Side-chain replacements in a minibinder for a hemerythrin-like protein

The target is a hemerythrin-like domain-containing protein from Oceanospirillales.

Target sequence: MTVVSELHQDHVNLSKLLEILEKKVEKLKHDGEPNFSLMADVIGYIANYAEHHHHPREDKMYAFFKGRDAELDKVMADCEVAHQELKGIGGDLLEVIDGILHDAVLPMDEFIARLESFVFNEKAHLDFEEGHIFPKLIAVASDKDWAELAISLPAEADPLFGEKQAEEYKELYKALMQDMNA

Starting binder sequence: SSRLRRIFDHFLELLENYVENGYINGFLDGLLEYMEEVSKSDNPEDREIVKEYREKVAEIVEKLKKKREEAAQ

Modelled complex:
């Protein structure tokens, strides 16, 4: 499996989590009371995984392909900037939901708007990479390029959905499975 | 060429994973754009390969449309 196929699988997994958050937004809008502790854990996982695992690997792949095509270079550079912007959006949202969990007073409309913005921006970023970058990488890359990338960016097991689930995420996974079955 | 077939097979692998997982549409648009570029190739073998893979893509897209119609019900 190539690095781009592994990063694509990350996008699938992240999209599943973002859909869960979208459903919680709809519950909030209709005066429901979603599990805020679960939402905080999901938001934290998405933001942490993106900042510390997914985006650094994408940025290294983009650096590897820099100079192959001028249009591709431009969109890859735009994505590297977007990664920093998403880090800020995620960090701000984490502060807000931490306040909710610790009984801070916050207008629910403001929280809903921030959560919708987080979900929208994360999904738009994933969609942009899948539409404007990954296809161009597949088209320009040789088998040798993918082999070299596999050495410098070896495959890593998904810490939440993978066979060897990380210990710190076992409780989150259980909560997600219970929530999806309810 | 065998290289072009490997490129398209790589695209189809990702596209099918998208369909099975309820996916982001941007990748399909990127694939269709690439196929349009290859269809203008001076190499007739490339143009024939694109025709073959358009049929495969159409089958995958039809599966996606059916899944979305069922989910909307």
């Amino acid at each position: 499996m190539t690095v781009v196929s592994e990063l694509h699988q990350d996008h699938v997994n992240l999209s599943k989590l973002l859909e869960i958050l979208e459903k919680k937004v709809e519950k909030l809008k209709h005066d429901g009371e979603p599990n805020f502790s679960l939402m905080a854990d999901v938001i934290g996982y998405i933001a942490n995984y993106a900042e510390h695992h997914h985006h650094p690997r994408e940025d290294k792949m983009y650096a590897f392909f820099k100079g192959r095509d001028a249009e591709l270079d431009k969109v890859m550079a735009d994505c590297e900037v977007a990664h920093q912007e998403l880090k800020g959006i995620g960090g701000d949202l984490l502060e807000v939901i931490d306040g909710i969990l610790h009984d801070a007073v916050l207008p629910m409309d403001e929280f809903i708007a921030r959560l919708e913005s987080f979900v929208f921006n994360e999904k738009a970023h994933l969609d942009f990479e899948e539409g404007h970058i990954f296809p161009k990488l597949i088209a320009v890359a040789s088998d040798k390029d993918w082999a070299e990338l596999a050495i410098s960016l070896p495959a890593e097991a998904d810490p939440l959905f993978g066979e060897k689930q990380a210990e710190e995420y076992k409780e989150l996974y259980k909560a997600l499975m219970q929530d999806m079955n309810a | 060429s065998s290289r072009l077939r490997r490129i398209f097979d790589h695209f189809l692998e990702l596209l099918e994973n998208y369909v099975e997982n309820g996916y982001i549409n941007g990748f399909l648009d990127g694939l269709l754009e690439y196929m349009e570029e290859v269809s203008k190739s001076d190499n007739p073998e490339d143009r024939e390969i694109v025709k073959e893979y358009r049929e495969k893509v159409a089958e995958i897209v039809e599966k996606l449309k059916k899944k979305r119609e069922e989910a909307a019900q």

All structures and binding outcomes here are computed predictions, not measurements.

1. Problem: The starting binder is the first reference. After replacements R3F and L31K, does it bind more or less avidly? Solution: Far less avidly, the model predicts. Binder R3 (helix 1) only grazes target A139 to S142, and binder L31 (helix 2) grazes target P135. The variant cannot be placed reliably, and these faint contacts do not explain the loss.

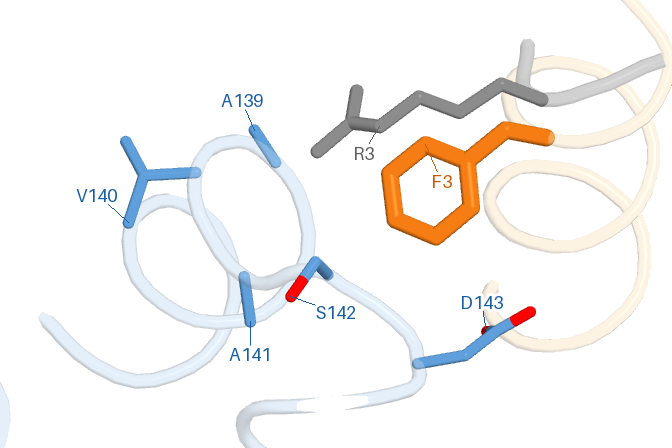
R3F overlaid on the reference pose near target A139 to D143, with the old side chain gray, the new one orange and target residues blue. Dashes in these pictures mark polar contacts in a single prediction; the text counts only contacts that most of the models share.

2. Problem: Do I7Y and Y18S, both in helix 1, improve binding? Solution: No, predicted binding is much worse. Binder I7 rests against target I138 and A139, while binder Y18 meets target H8 and hydrogen-bonds to E130. No dependable complex emerges. Tyrosine may crowd the first site, or serine may leave the second underfilled.

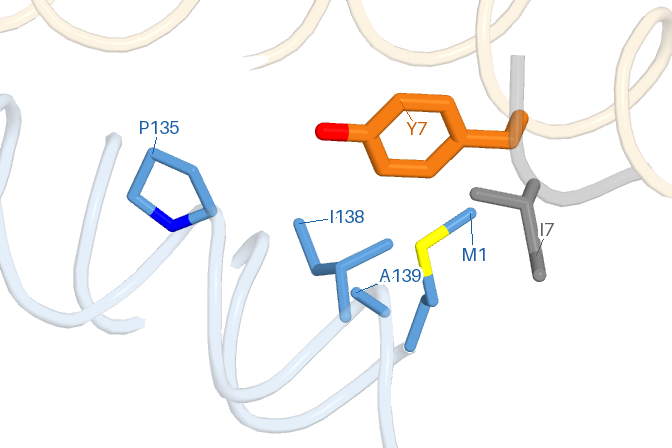
I7Y beside target M1, P135, I138 and A139.

3. Problem: Does G26K, in helix 2, weaken the interaction? Solution: No, the modelled interaction tightens, and this variant becomes the reference. Glycine scarcely reaches target D127, E130 and G131, whereas lysine lies against D127. A long, positive side chain plausibly suits this acidic patch, although no salt bridge appears. The gain comes despite binder Y18 losing its hydrogen bond to target E130.

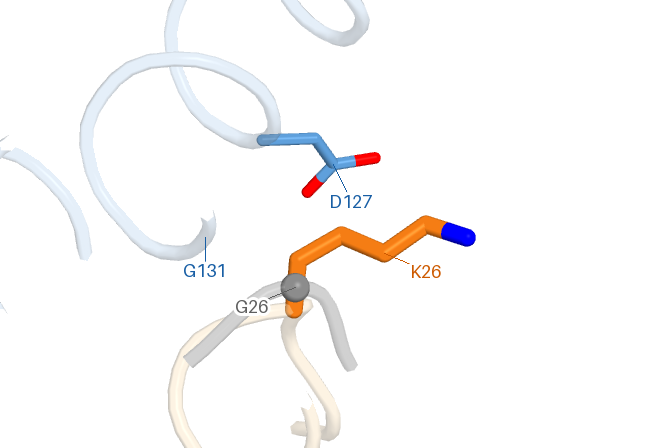
G26K beside target D127 and G131.

4. Problem: Classify binding after H10R and E13M, in helix 1, as increased, decreased or unchanged. Solution: Sharply decreased, by prediction. Binder H10 hydrogen-bonds to target T2 and S5 and nestles against T2, I138 and W146. Arginine keeps only W146 and adds a salt bridge to target D143. Binder E13 brushes target S5, while methionine finds no lasting partner. Binder Y18 and Y23 gain contacts, but L14 and N17 lose theirs with target H8. Losing histidine's fit is a likely cause, though neither replacement is isolated.

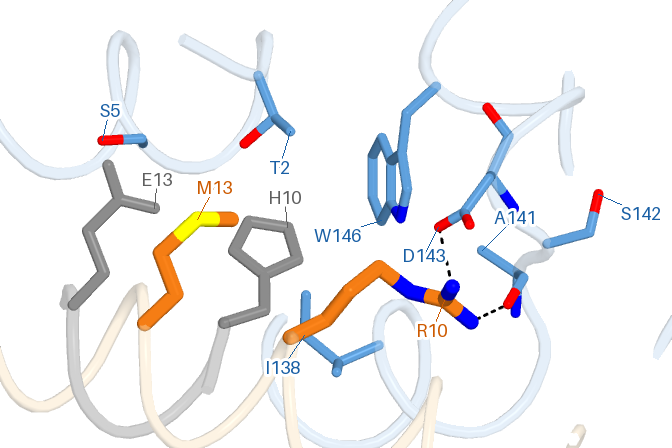
H10R and E13M with target T2, S5, I138, D143 and W146.

5. Problem: Is the L14Y, N17Y, F27Y variant an improvement over the reference? Solution: No, it is predicted to be a large step backward. In helix 1, binder L14 contacts target S5 and H8, and binder N17 contacts target H8 and Q9. In helix 2, binder F27 covers target E130, P135 and I138. The variant has no convincing bound position, perhaps because these sites lack room for three larger side chains.

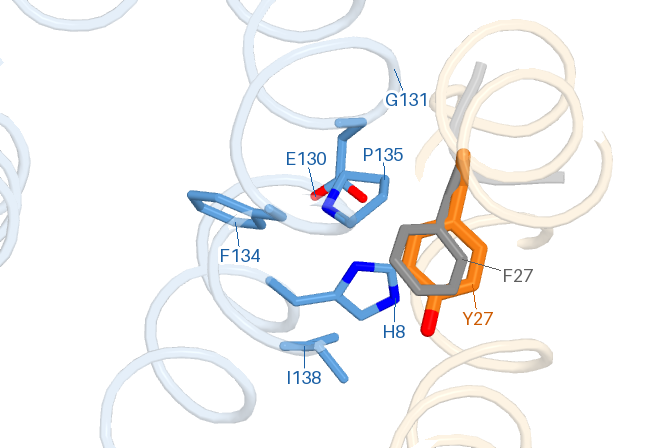
F27Y overlaid on the reference pose near target H8, E130, F134, P135 and I138.

6. Problem: Describe the binding consequence of R3G with F11W, in helix 1. Solution: Decline, and the computed drop is steep. In the reference, binder R3 hydrogen-bonds to the backbone of target A141, and binder F11 sits against target P135 and I138. The variant's placement is uncertain. Tryptophan may be too bulky, while glycine removes the bonding side chain and may loosen the helix.

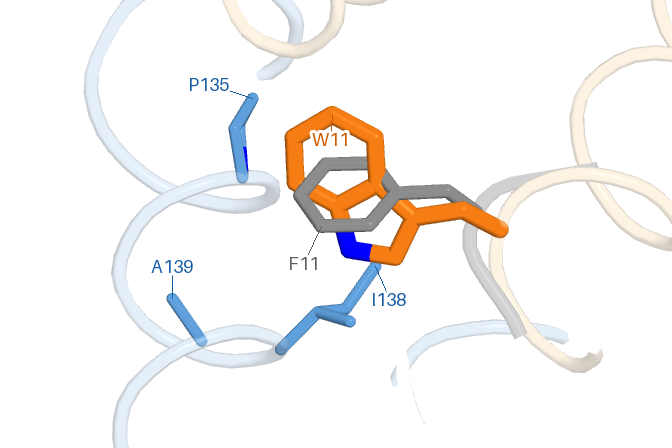
F11W overlaid on the reference pose near target P135, I138 and A139.

7. Problem: After F11H and Y23F, does the binder bind more or less avidly? Solution: Much less avidly, according to the model, which finds no trustworthy arrangement. Histidine puts a smaller, more polar ring where binder F11 meets nonpolar target P135 and I138. Binder Y23, a loop residue leaning on target K16, loses its hydroxyl. Either change could contribute.

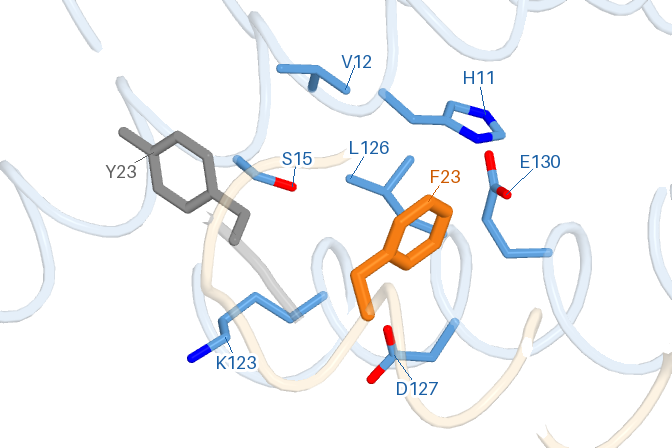
Y23F overlaid on the reference pose near target H11, V12, S15, D127 and E130.

8. Problem: Do N17L in helix 1 and N25S in the loop improve binding? Solution: Yes, predicted binding improves, and both enter the reference. Leucine stays against target H8 but gives up asparagine's hydrogen bond to target Q9. Binder position 25 makes only glancing contact before and after. Elsewhere, binder Y23 gains a hydrogen bond to target E19, and binder K26 and F27 reach target E130 and H8, respectively. Leucine's preference for helices may help seat the binder, but neither replacement is tested alone.

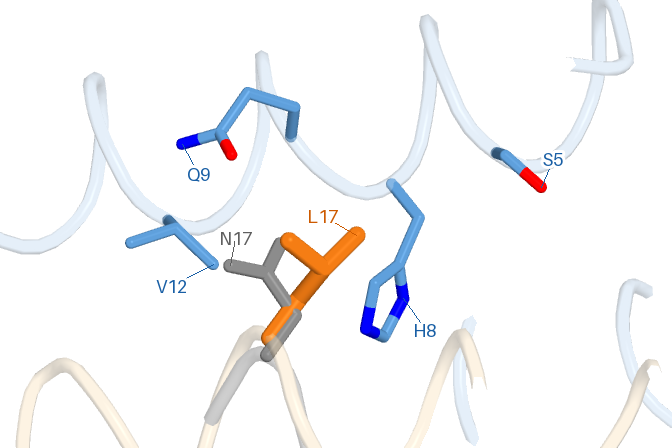
N17L beside target S5, H8, Q9 and V12.

9. Problem: Do F11E, Y18S and F27V weaken the interaction? Solution: Yes, the predicted interaction weakens greatly, with no reliable binding mode. Three aromatic rings disappear from the binder's helices. F11 and F27 share target P135 and I138, and binder Y18 spans target H8, V12 and E130. Shrinking these side chains while putting a charge against a nonpolar patch probably removes much of the hydrophobic contact.

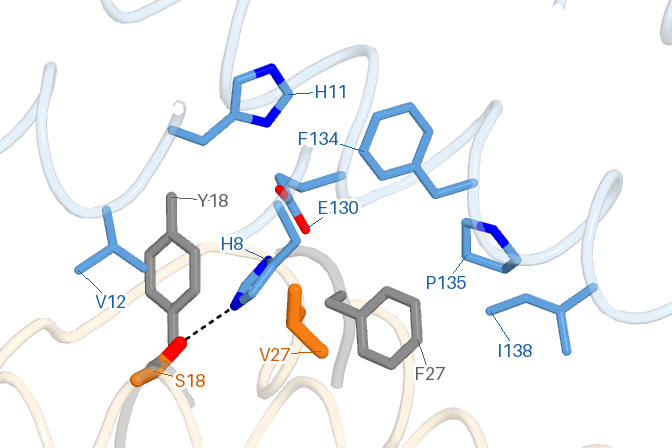
F27V and Y18S with target H8, V12, E130, F134, P135 and I138.

10. Problem: Classify binding after R3E and L17Q, in helix 1, as increased, decreased or unchanged. Solution: Essentially unchanged in the prediction, so the reference stays. Glutamate loses arginine's hydrogen bond to the backbone of target A141, but binder R6 picks one up. Glutamine keeps leucine's contact with target H8 and hydrogen-bonds to target Q9 and the S5 backbone, while binder H10 loses its bond to S5. The gains and losses may simply cancel.

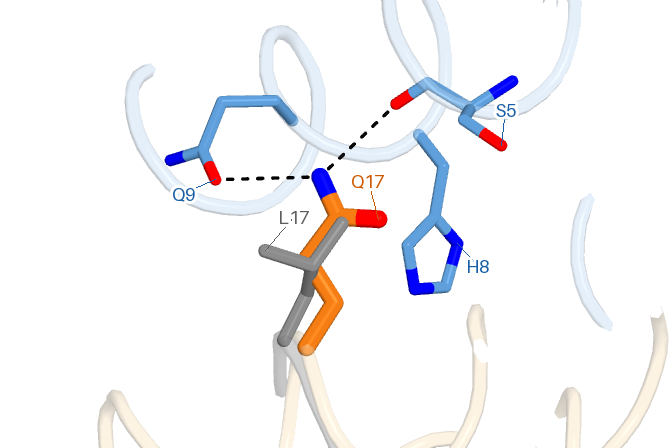
L17Q beside target S5, H8 and Q9.

11. Problem: Is the F11Y variant an improvement over the reference? Solution: No, it is a major step backward in computed binding. The helix 1 ring still meets target P135 and I138, and its new hydroxyl bonds to the P135 backbone. Binder R3 and Y18 also gain hydrogen bonds. However, binder I7 loses target I138, and binder H10 loses its bond to target S5. Accommodating one hydroxyl seems to disturb neighbors that matter more than the added bonds.

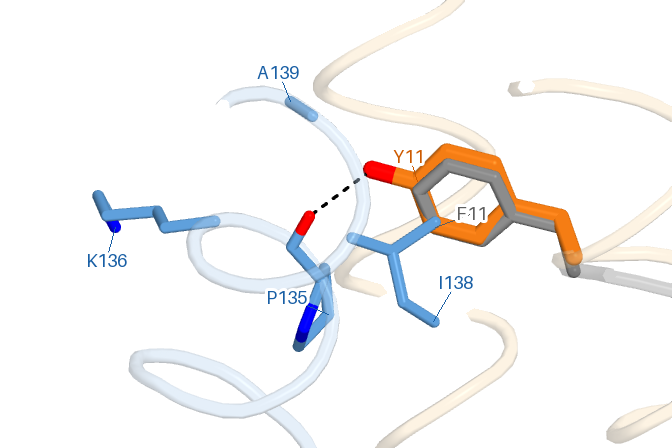
F11Y beside target P135, K136, I138 and A139.

12. Problem: Describe the binding consequence of R6H with F11N, in helix 1. Solution: Decline, predicted to be severe. The replacements remove the arginine that forms a salt bridge with target D143 and the ring that covers target P135 and I138. No credible complex results. Small, polar asparagine probably suits that patch poorly, though losing the charge pair may also count.

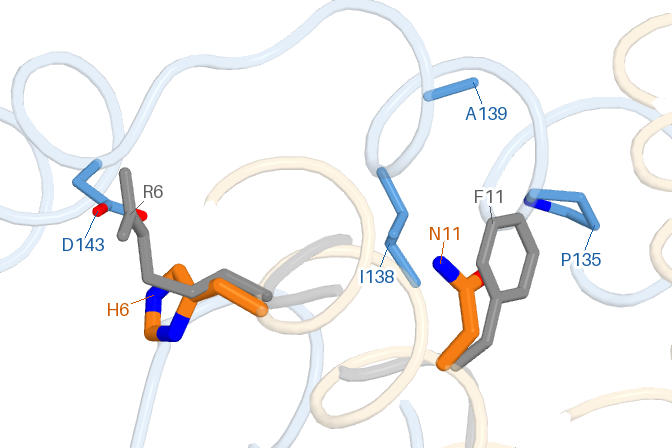
F11N and R6H overlaid on the reference pose near target P135, I138, A139 and D143.

13. Problem: After H10E, in helix 1, does the binder bind more or less avidly? Solution: It is expected to bind far less avidly. Glutamate retains the hydrogen bond to target T2 and the contact with I138, but loses the bond to S5 and the packing against T2 and W146. Binder F27 also leaves target H8. This lone replacement suggests that the site needs histidine's combination of a flat ring and hydrogen-bonding atoms.

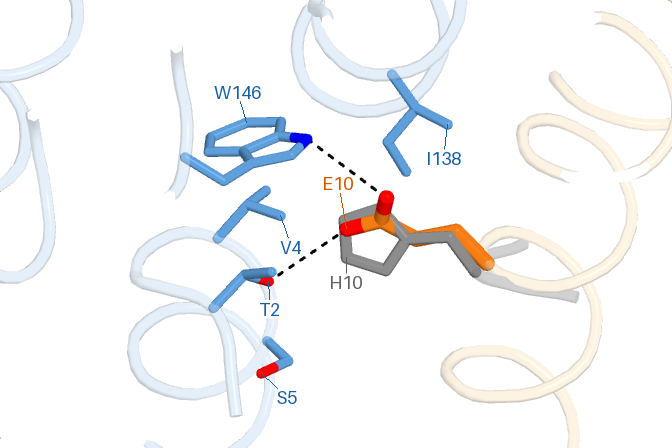
H10E beside target T2, V4, S5, I138 and W146.

14. Problem: Do R3K and L17M, in helix 1, improve binding? Solution: Yes, modelled binding improves, and both are carried forward. Lysine drops arginine's bond to the backbone of target A141 and has no stable partner. Methionine lies against target H8 and Q9, where leucine meets only H8. Its flexible chain may follow the target helix better, although a contribution from R3K cannot be excluded.

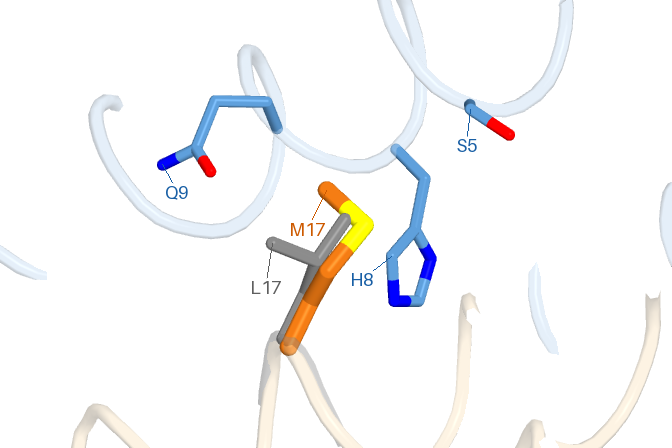
L17M beside target S5, H8 and Q9.

15. Problem: Does L31K alone weaken the interaction? Solution: Yes, drastically in the prediction, leaving no well-defined complex. Binder L31 only skims target P135, so direct contacts explain little. Leucine may support helix 2 within the binder's fold, or lysine's charge may be unwelcome near the nonpolar patch. This replacement could account for the outcome of trial 1 without R3F.

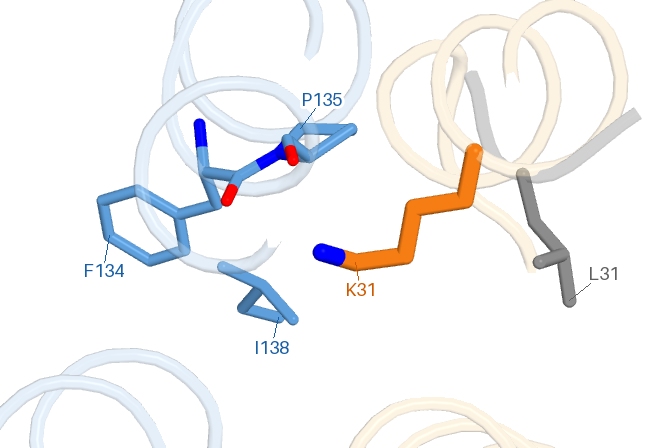
L31K overlaid on the reference pose near target F134, P135 and I138.

16. Problem: Classify binding after F11Y, L14Y and F27Y as increased, decreased or unchanged. Solution: Greatly decreased, the model predicts, and the binder's position is unresolved. Binder F11 and F27 cover target P135 and I138 from separate helices, while binder L14 sits close enough for its backbone to hydrogen-bond to target H8. Added bulk and hydroxyls may fit poorly. F11Y is already damaging alone in trial 11, so the other two cannot be judged separately.

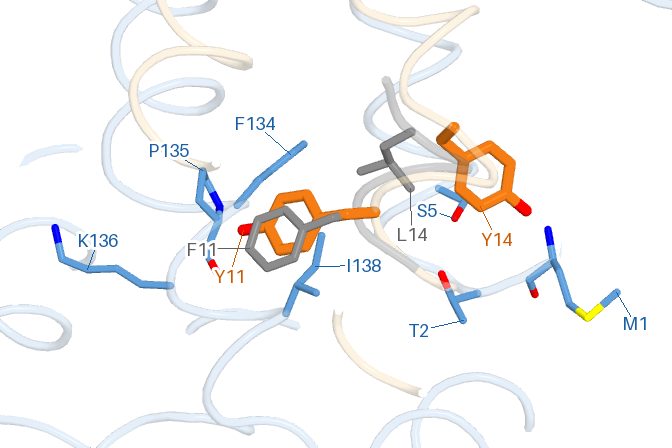
L14Y and F11Y overlaid on the reference pose near target T2, S5, F134, P135 and I138.

17. Problem: Is the I7V, Y18E, G22L variant an improvement over the reference? Solution: Yes, a predicted improvement, and it becomes the reference. In helix 1, binder V7 keeps target I138 but releases A139. Binder E18 keeps target H8, gives up packing against V12 and E130, and sits near E130's like charge, normally a penalty. Binder loop position 22 has no persistent contact either way. Meanwhile, binder Y23 moves from target K16 and E19 onto H8, H11 and V12. That repacking may outweigh the repulsion, but no single replacement can be credited.

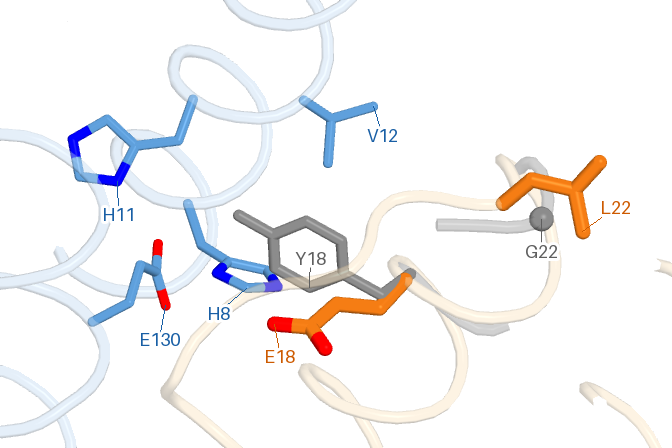
Y18E and G22L with target H8, H11, V12 and E130.

The best design overall comes from trial 17 and is predicted to bind far better than the start, with a confidently modelled interface. It carries R3K, I7V, N17M, Y18E, G22L, N25S and G26K.

Final binder sequence: SSKLRRVFDHFLELLEMEVENLYISKFLDGLLEYMEEVSKSDNPEDREIVKEYREKVAEIVEKLKKKREEAAQ

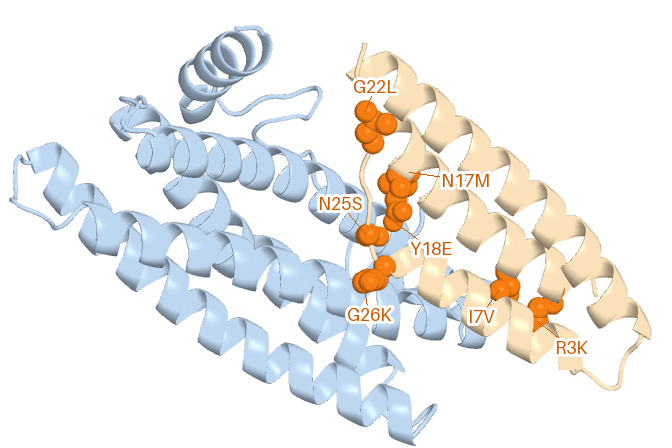
The whole final complex, with the target pale blue, the binder pale orange and side chains that differ from the start as orange spheres.

The predictions favor a binder that covers target P135 and I138 with nonpolar side chains: phenylalanine at 11 and 27, with valine or isoleucine at 7. They also favor histidine at binder position 10, linking target T2, S5, I138 and W146. Single replacements support F11 and H10 directly, whereas the case for binder F27, L14 and R6, the partner of target D143, rests on contacts and combined changes.

Along the target helix bearing H8, the favored binder offers leucine at 14, methionine at 17, asparagine at 21 and tyrosine at 23. Lysine at binder position 26 suits the acidic surface at target D127, while binder positions 3 and 18 accept change in some combinations. The predictions disfavor polar or larger groups at binder position 11, glutamate and probably arginine at 10, lysine at 31, and hydrogen bonds gained at the expense of the central packing.